# Designing an antibody Fv against a fungal inhibitor I9 domain

The target is an inhibitor I9 domain-containing protein from Pezizomycotina, and the sequence shown may be just one domain of it.

Target sequence: MVQSLIFTLKPDCSDEEVQKFKDSIKNAGGKITNEYTLIKGFSCELPDEHIETFSSRPYVQDVEKDQEVRTQ

Starting antibody Fv: VH: EVQLQESGTELVKPGASVKISCKASGYTSTFSSFHWVKQRPEQGLEWIGYINLESGYAKYNEKFKVKATLTADQSSSTAYMQLNSLTSEDSAVYFCKRAGLRIEEGLYWGQGTTLTVSS VL: DIELTQSPSSLSASLGGKVTITCKASQDINEFLGWYQHKPGKGPRLLIHYADILVPGIPSRFRGSGSGRDYSFSISNLEGGDIATYYCLQILSTHTFGGGTKLEIK

The two are predicted to dock like this:
């Protein structure tokens, strides 16, 4: 099962490190769904079992679960 | 303080079933999954599977797909594992672990549940 | 299923020494490998994740390395509290533990 997440990387993270992080998400069976232009951040889908290890990498500033809108 | 409390030690007959619980408390998170691990003294550790607390989605090690059934109750933050058709091979210590969004949330394990299947 | 071959199965070392344990995967696991310490009567303790990232609060004398199929774990400046069984774990496809390494310290 996959979760929708928002990752914010540290401002001093190089563009090369950002790309390696995104590539490793793909290698884990994840998918980049949106990228932000004003900050180093993106939304993605990531399998449940990989969340902890990606969230805890040194250059990750923050991780959030994407908000779910409940409809009746 | 984050705590994981497993159900008590069980002594059971071959062919029976048992349901082990793992209750988590003292955390706040929008994501939780529970992993189960079997430990036998001379066979080491084996991963059984995990269950997502919110959705009830479970994933299993193929070796345990028939033996184990994982369920969860989100309102009580409790995961359950039922073991069916017990044999002496199922005698082991069973540990649960909670996983959240960050690795620090997954550092806490239950105390272990010792299951003894005696003929 | 992905198999992990962990070596050695047991080892003995002196206080203050260094030990190295290896873990070889049956296929490329893209650094999705962790190292656990397990002591009797307690749940496993994660030391290292993603091959070489130290878990917060774990001393830096624990180190991991490797890529592809070949991974290593070392403990420097051995202390009595390091007496345990150590396991590698792959999480690329389901989860598989290595066979374990019993460490004794004299």
């Amino acid at each position: 099962m996959v979760q929708s997440l928002i990752f914010t990387l540290k401002p001093d993270c190089s563009d090369e490190e950002v790309q390696k992080f995104k590539d490793s998400i793909k290698n884990a069976g994840g998918k980049i769904t949106n990228e932000y232009t004003l900050i180093k951040g993106f939304s993605c889908e990531l399998p449940d079992e990989h969340i902890e290890t990606f969230s805890s990498r040194p250059y990750v500033q923050d991780v959030e679960k994407d908000q779910e809108v409940r409809t009746q | 303080e984050v705590q994981l409390q497993e159900s008590g030690t069980e002594l059971v007959k071959p062919g029976a079933s048992v349901k082990i619980s793992c209750k988590a408390s003292g955390y706040t998170s929008t994501f939780s999954s529970f992993h189960w691990v079997k430990q036998r003294p001379e066979q080491g550790l084996e991963w059984i599977g995990y269950i997502n607390l919110e959705s009830g989605y479970a994933k299993y090690n193929e070796k345990f797909k028939v033996k184990a059934t994982l369920t969860a109750d989100q309102s009580s933050s409790t995961a359950y594992m039922q073991l069916n058709s017990l044999t002496s091979e199922d005698s082991a210590v069973y540990f649960c672990k909670r996983a959240g969004l960050r690795i620090e949330e997954g550092l806490y394990w239950g105390q272990g549940t010792t299951l003894t299947v005696s003929s | 299923d992905i198999e992990l071959t962990q070596s050695p199965s047991s080892l003995s070392a002196s206080l203050g020494g260094k030990v190295t344990i290896t873990c070889k995967a049956s296929q490329d696991i893209n650094e999705f490998l962790g190292w656990y310490q397990h002591k009797p009567g307690k749940g496993p303790r994660l030391l290292i994740h993603y091959a070489d990232i130290l878990v917060p609060g774990i001393p830096s004398r624990f180190r991991g390395s490797g890529s592809g199929r070949d991974y290593s774990f070392s403990i420097s400046n051995l202390e009595g509290g390091d007496i345990a069984t150590y396991y590698c774990l792959q999480i690329l496809s389901t989860h598989t533990f290595g066979g374990g390494t019993k460490l004794e310290i004299k």

The site centers on the target's helical stretch from Asp48 to Ser56, flanked by the loop at Arg57 and Pro58, a helix bearing Asn27, the N-terminus and a strand bearing Lys65. Heavy- and light-chain residues carry the prefixes H: and L:, target residues carry none, and numbering is sequential along each chain. All structures and binding effects here are computed, not measured.

## 1. What does glutamine do at H:Thr30?

H:T30Q leaves computed binding essentially unchanged, so the starting design stays. In CDR-H1, threonine only grazes Lys65, whereas the longer glutamine rests against it and hydrogen-bonds to its backbone. The added contact brings no evident benefit.

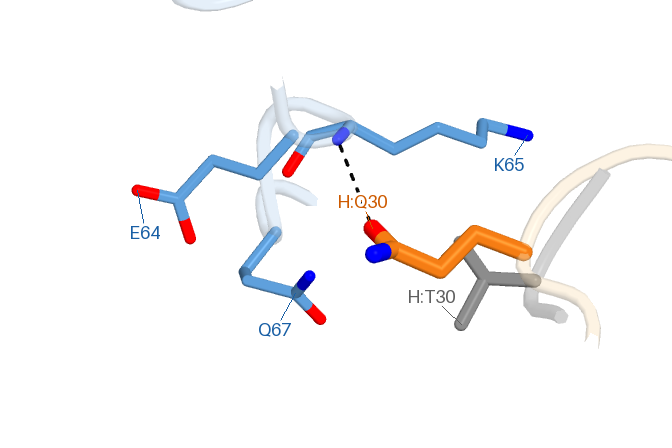
H:T30Q beside Glu64, Lys65 and Gln67, with the old side chain gray, the new one orange and target residues blue. Here and below, any dashes link polar atoms that lie close in one sampled model; the text follows the consensus of the predictions, so the two can differ.

## 2. How does tyrosine compare with L:His95?

L:H95Y performs about as well as the starting design in silico. Both rings lie against Glu49 from CDR-L3, and tyrosine adds a hydrogen bond to its backbone. Meanwhile, H:Tyr50 switches its hydrogen bond from Asp48 to Glu49. The mutation is not kept.

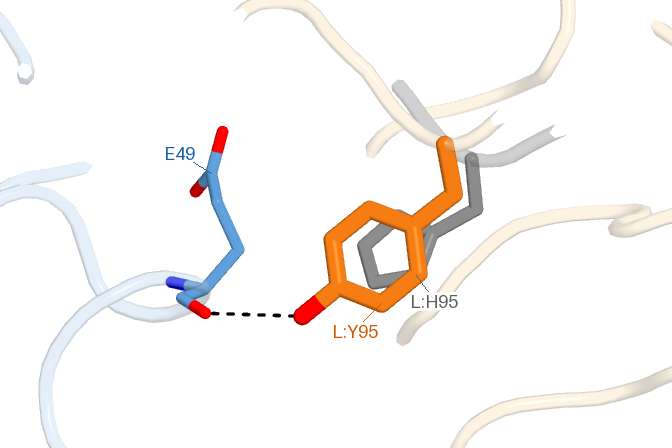
L:H95Y beside Glu49.

## 3. What follows from changing H:Asn52 and L:Ile53 together?

H:N52Y/L:I53L is predicted to destabilize the complex and is dropped. In CDR-H2, tyrosine replaces asparagine's hydrogen bond to Asp48 with simple packing, and H:Phe31 and H:Tyr50 also lose interactions with Asp48. In CDR-L2, leucine keeps Pro58 but loses Arg57. Disruption around Asp48 is a plausible cause, though neither mutation is isolated.

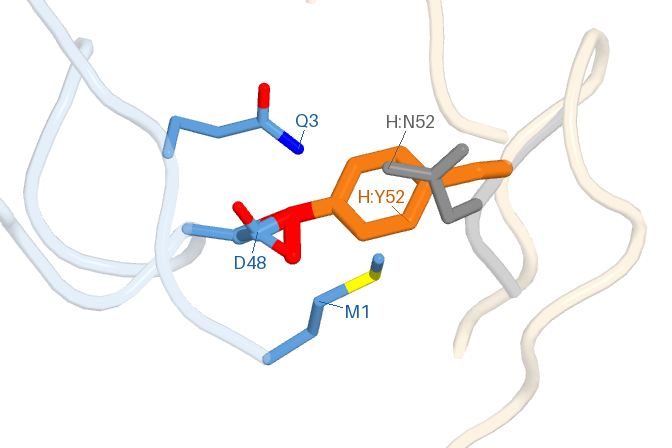
H:N52Y beside Met1, Gln3 and Asp48.

## 4. What does threonine do at L:Ile53?

L:I53T makes no clear difference to predicted binding and is set aside. Isoleucine's packing against Arg57 and Pro58 gives way to a hydrogen bond with Arg57. Nearby, Thr53 loses the framework residue L:His49 but gains L:Phe32 and L:Tyr50, so the exchanges may cancel.

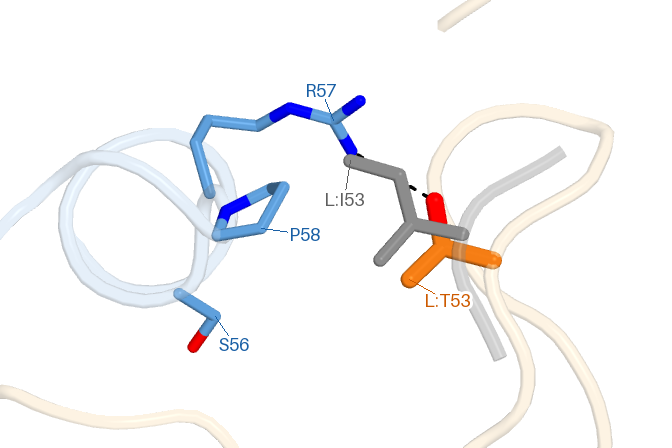
L:I53T beside Ser56, Arg57 and Pro58.

## 5. How does isoleucine compare with H:Leu101?

By the model, H:L101I is about as likely to bind, and leucine stays. This CDR-H3 position holds Ser55 through a backbone hydrogen bond, which isoleucine preserves. Its added hydrophobic contact with Ile51 and Val63 yields no apparent gain.

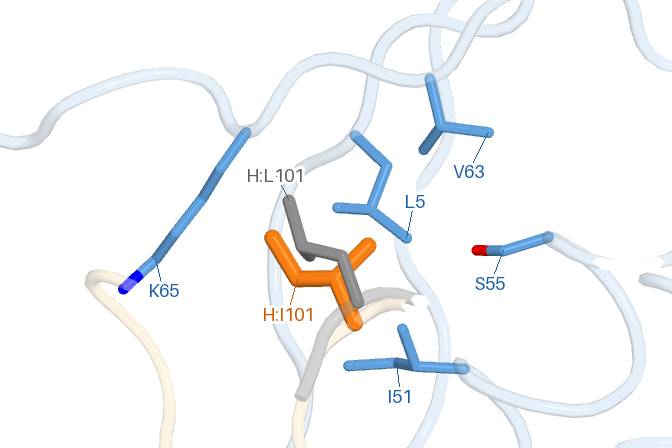
H:L101I beside Leu5, Ile51, Ser55, Val63 and Lys65.

## 6. What follows from changing H:Gly100 and H:Leu101 together?

With H:G100H/H:L101Q, computed binding goes down sharply, and the pair is discarded. Previously, glycine sat just within reach of Ile51 and Glu52 while leucine's backbone bonded to Ser55. The variant cannot be placed reliably, so its contacts are unknown. Histidine may crowd the helix, or glutamine may suit the hydrophobic surroundings poorly.

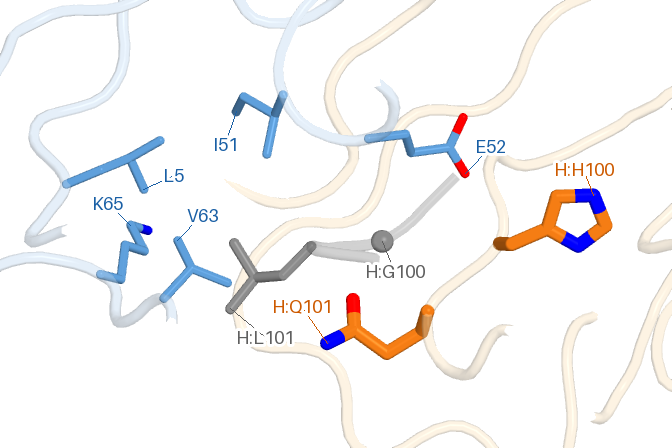
H:G100H/H:L101Q laid onto the earlier design's pose, beside Leu5, Ile51, Glu52, Val63 and Lys65.

## 7. What do larger hydrophobic residues do at H:Ser55 and L:Leu92?

H:S55L/L:L92F underperforms in silico and is not retained. The CDR-H2 leucine meets Met1 as serine did, and the CDR-L3 phenylalanine remains marginal near Asn27 and His50. Hydrogen bonds from H:Tyr50 to Asp48 and L:His49 to Thr53 disappear, but both also vanish in neutral designs, leaving the cause unclear.

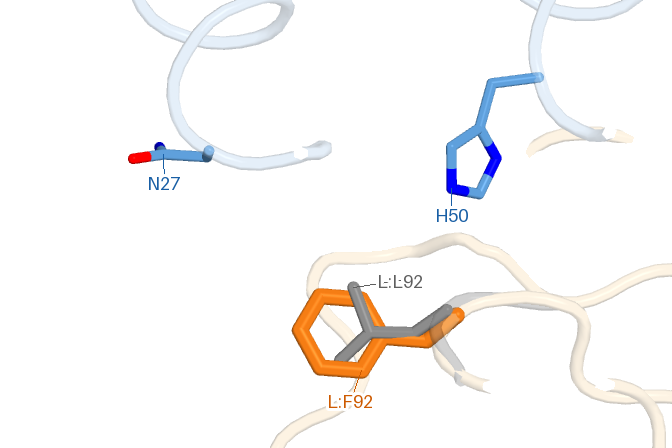
L:L92F beside Asn27 and His50.

## 8. How does histidine compare with H:Tyr50?

H:Y50H is expected neither to help nor to hurt, so tyrosine remains. In CDR-H2 it leans on Asp48 and hydrogen-bonds to it, while the shorter histidine hardly reaches Asp48 or Glu49. CDR-H3 also loses some contact with Glu52. These interactions appear dispensable here.

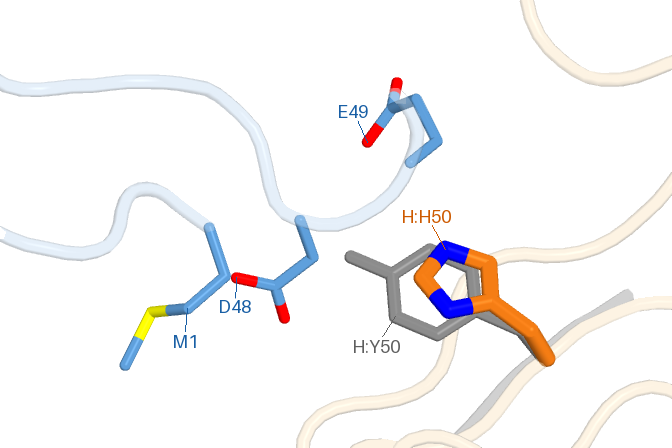
H:Y50H beside Met1, Asp48 and Glu49.

## 9. What do smaller residues do at H:Phe31 and L:Tyr50?

Computed binding holds steady with H:F31V/L:Y50A, which is not adopted. Valine gives up phenylalanine's CDR-H1 packing against Gln3, Asp48 and Ile51. In CDR-L2, alanine still touches Arg57 but cannot make tyrosine's hydrogen bond. H:Leu101 gains contact with Val63, which may partly compensate.

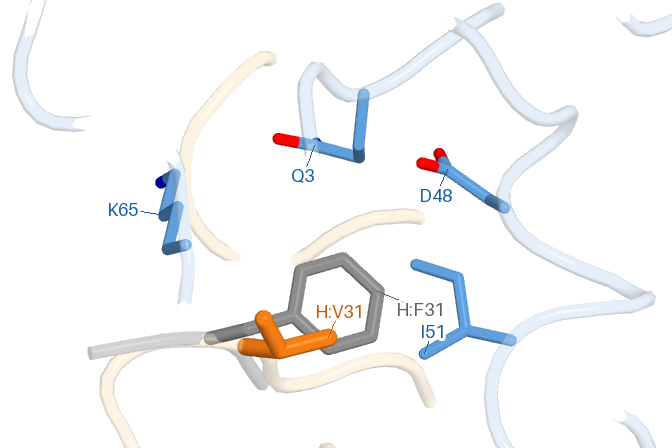
H:F31V beside Gln3, Asp48, Ile51 and Lys65.

## 10. What does histidine do at H:Leu101?

H:L101H makes the antibody less likely to bind, by the model, and is dropped. The backbone hydrogen bond to Ser55 disappears, and histidine only skims the helix. Since isoleucine preserved both that bond and predicted binding, an aliphatic side chain probably seats this loop better than a polar ring.

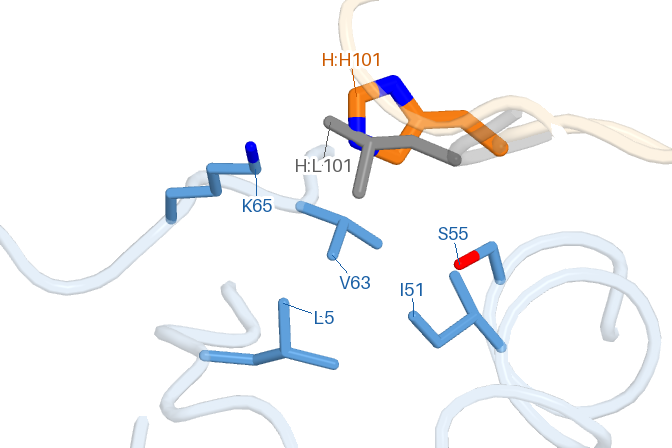
H:L101H beside Leu5, Ile51, Ser55, Val63 and Lys65.

## 11. What follows from changing L:Ile53 and L:Leu92 together?

L:I53W/L:L92H comes out level in silico, leaving the starting design in place. Tryptophan keeps Arg57 and exchanges Pro58 for Thr53, while histidine, like leucine, stays peripheral near His50. H:Asn52 loses its hydrogen bond to Asp48 without a net penalty, so that bond is not always required.

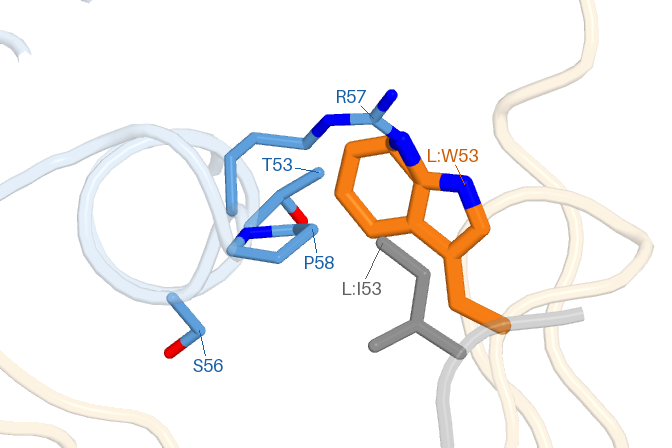
L:I53W beside Thr53, Ser56, Arg57 and Pro58.

## 12. How does aspartate compare with L:Asn30?

L:N30D is predicted to stabilize the complex and becomes the best design so far. The CDR-L1 asparagine merely brushes Asn27, whereas aspartate sits against it and forms a hydrogen bond. A carboxylate is a strong acceptor for an amide's NH2 group, which likely explains the gain.

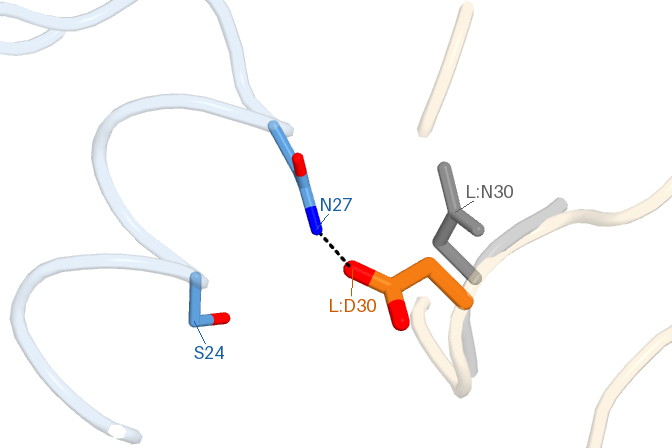
L:N30D beside Ser24 and Asn27.

## 13. What does tryptophan do at H:Asn52?

H:N52W is expected to hurt relative to the L:N30D design and is discarded. Tryptophan lies against Asp48 and Ile51 without asparagine's hydrogen bond, and the pose shifts, with H:Phe31 and H:Tyr50 letting go of Asp48. Together with the earlier tyrosine variant, this suggests that large rings fit poorly here.

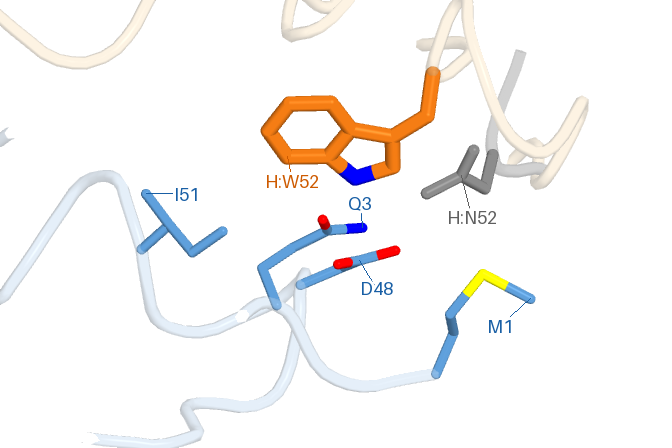
H:N52W beside Met1, Gln3, Asp48 and Ile51.

## 14. What does glutamate do at H:Tyr50?

Computed binding goes down with H:Y50E, so tyrosine stays. Its interactions with Asp48 are lost, and the new carboxylate lies close to Glu49. Histidine gave up the same interactions harmlessly, which points to charge repulsion as the likely cause.

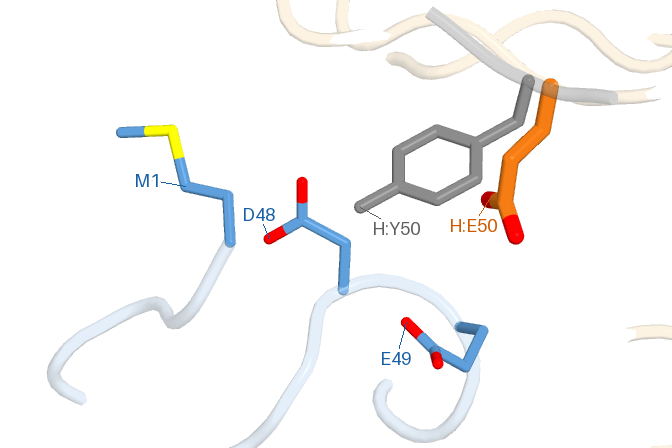
H:Y50E beside Met1, Asp48 and Glu49.

## 15. How does glycine compare with L:Thr94?

L:T94G outperforms the best design so far in silico and is carried forward alongside L:N30D. Neither residue makes a lasting target contact from this CDR-L3 position, so contacts do not explain the result. Glycine may let the loop adopt a more comfortable shape.

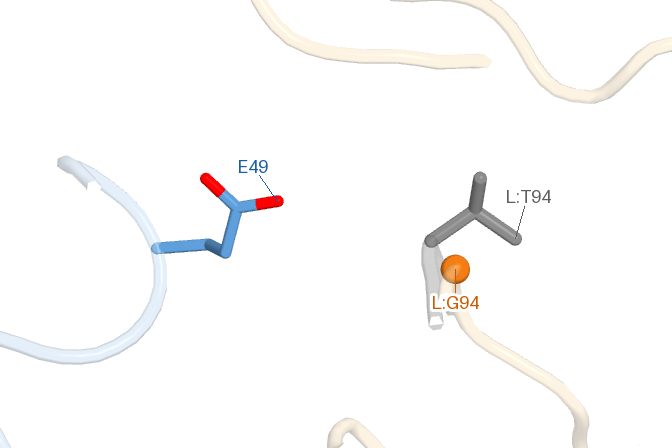
L:T94G near Glu49.

## 16. What follows from changing H:Tyr57 and H:Ala99 together?

H:Y57D/H:A99S is expected to help, and both mutations join the best design so far. In CDR-H2, aspartate touches Met1 as tyrosine did. In CDR-H3, serine's hydroxyl turns alanine's packing against Glu52 into a hydrogen bond, while H:Tyr50 moves its bond from Asp48 to Glu49. The serine offers a plausible explanation, but neither mutation is tested alone.

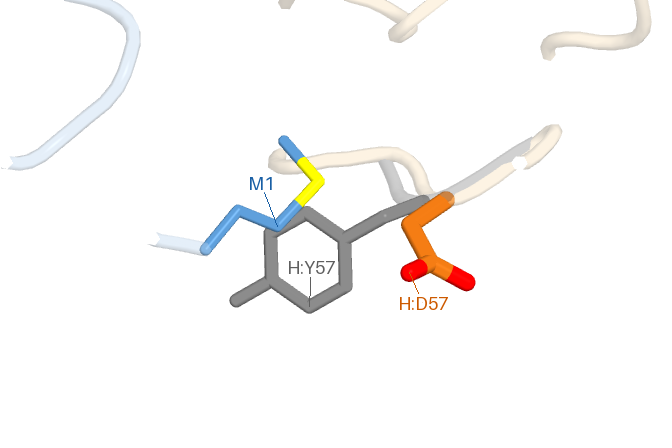
H:Y57D beside Met1.

## 17. What does lysine do at L:Leu92?

L:L92K is predicted to destabilize the complex and is not kept. Like leucine, lysine makes only glancing contact with Asn27 and His50. CDR-H3 gains contacts with Glu52, but L:Asp30 loses its hydrogen bond to Asn27, perhaps because the positive charge draws the aspartate away.

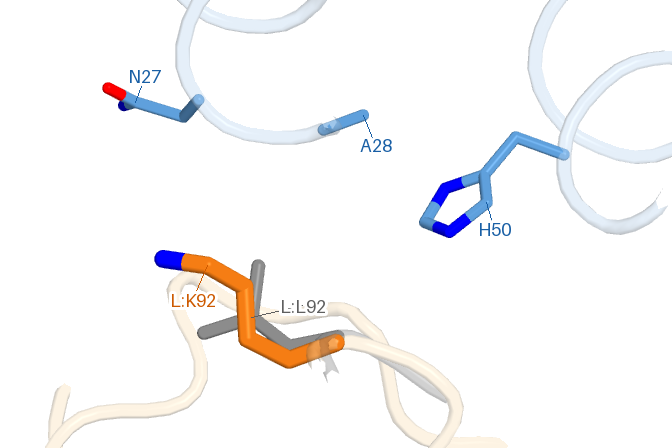
L:L92K beside Asn27, Ala28 and His50.

## What does this target want from a binder?

The best design overall combines L:N30D, L:T94G and H:Y57D/H:A99S. It has a confidently modelled interface and far outperforms the starting design in silico.

Final design: VH: EVQLQESGTELVKPGASVKISCKASGYTSTFSSFHWVKQRPEQGLEWIGYINLESGDAKYNEKFKVKATLTADQSSSTAYMQLNSLTSEDSAVYFCKRSGLRIEEGLYWGQGTTLTVSS VL: DIELTQSPSSLSASLGGKVTITCKASQDIDEFLGWYQHKPGKGPRLLIHYADILVPGIPSRFRGSGSGRDYSFSISNLEGGDIATYYCLQILSGHTFGGGTKLEIK

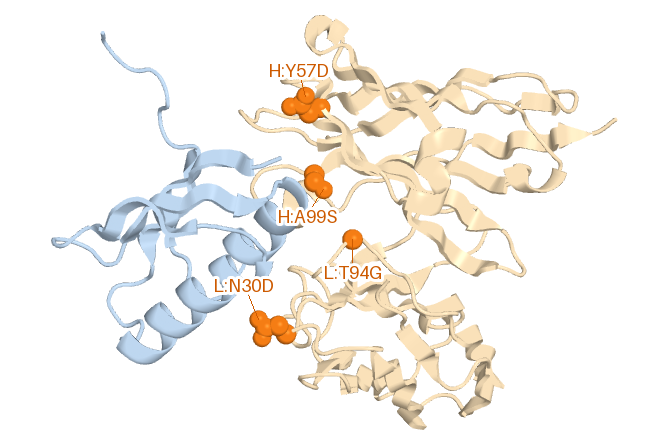
The final complex, with the target pale blue, the binder pale orange and side chains that differ from the start as orange spheres.

The predictions favor hydrogen-bond donors and positive charges facing the helix's acidic residues. H:Asn52 meets Asp48, H:Tyr50 and H:Lys59 meet Glu49, and H:Lys97 and H:Ser99 meet Glu52. Salt bridges also join H:Glu54 to Lys65 and H:Arg102 to Asp62. Hydrophobic contact comes from H:Ile103 at Glu52 and Ser56, L:Phe32 at Ala28, His50 and Phe54, and L:Ile91 at His50. Of these positions, the charged and hydrophobic ones are never varied, so their importance is inferred from the structure.

The clearest computed preferences are for aspartate at L:30, glycine at L:94, a small polar residue at H:52 and an aliphatic one at H:101, with H:Asp57 and H:Ser99 supported as a pair. L:53 tolerates varied side chains, and extra contacts alone do not guarantee a predicted gain. The model disfavors large rings at H:52, negative charge at H:50, histidine at H:101, lysine at L:92 and, most strongly, H:G100H/H:L101Q together.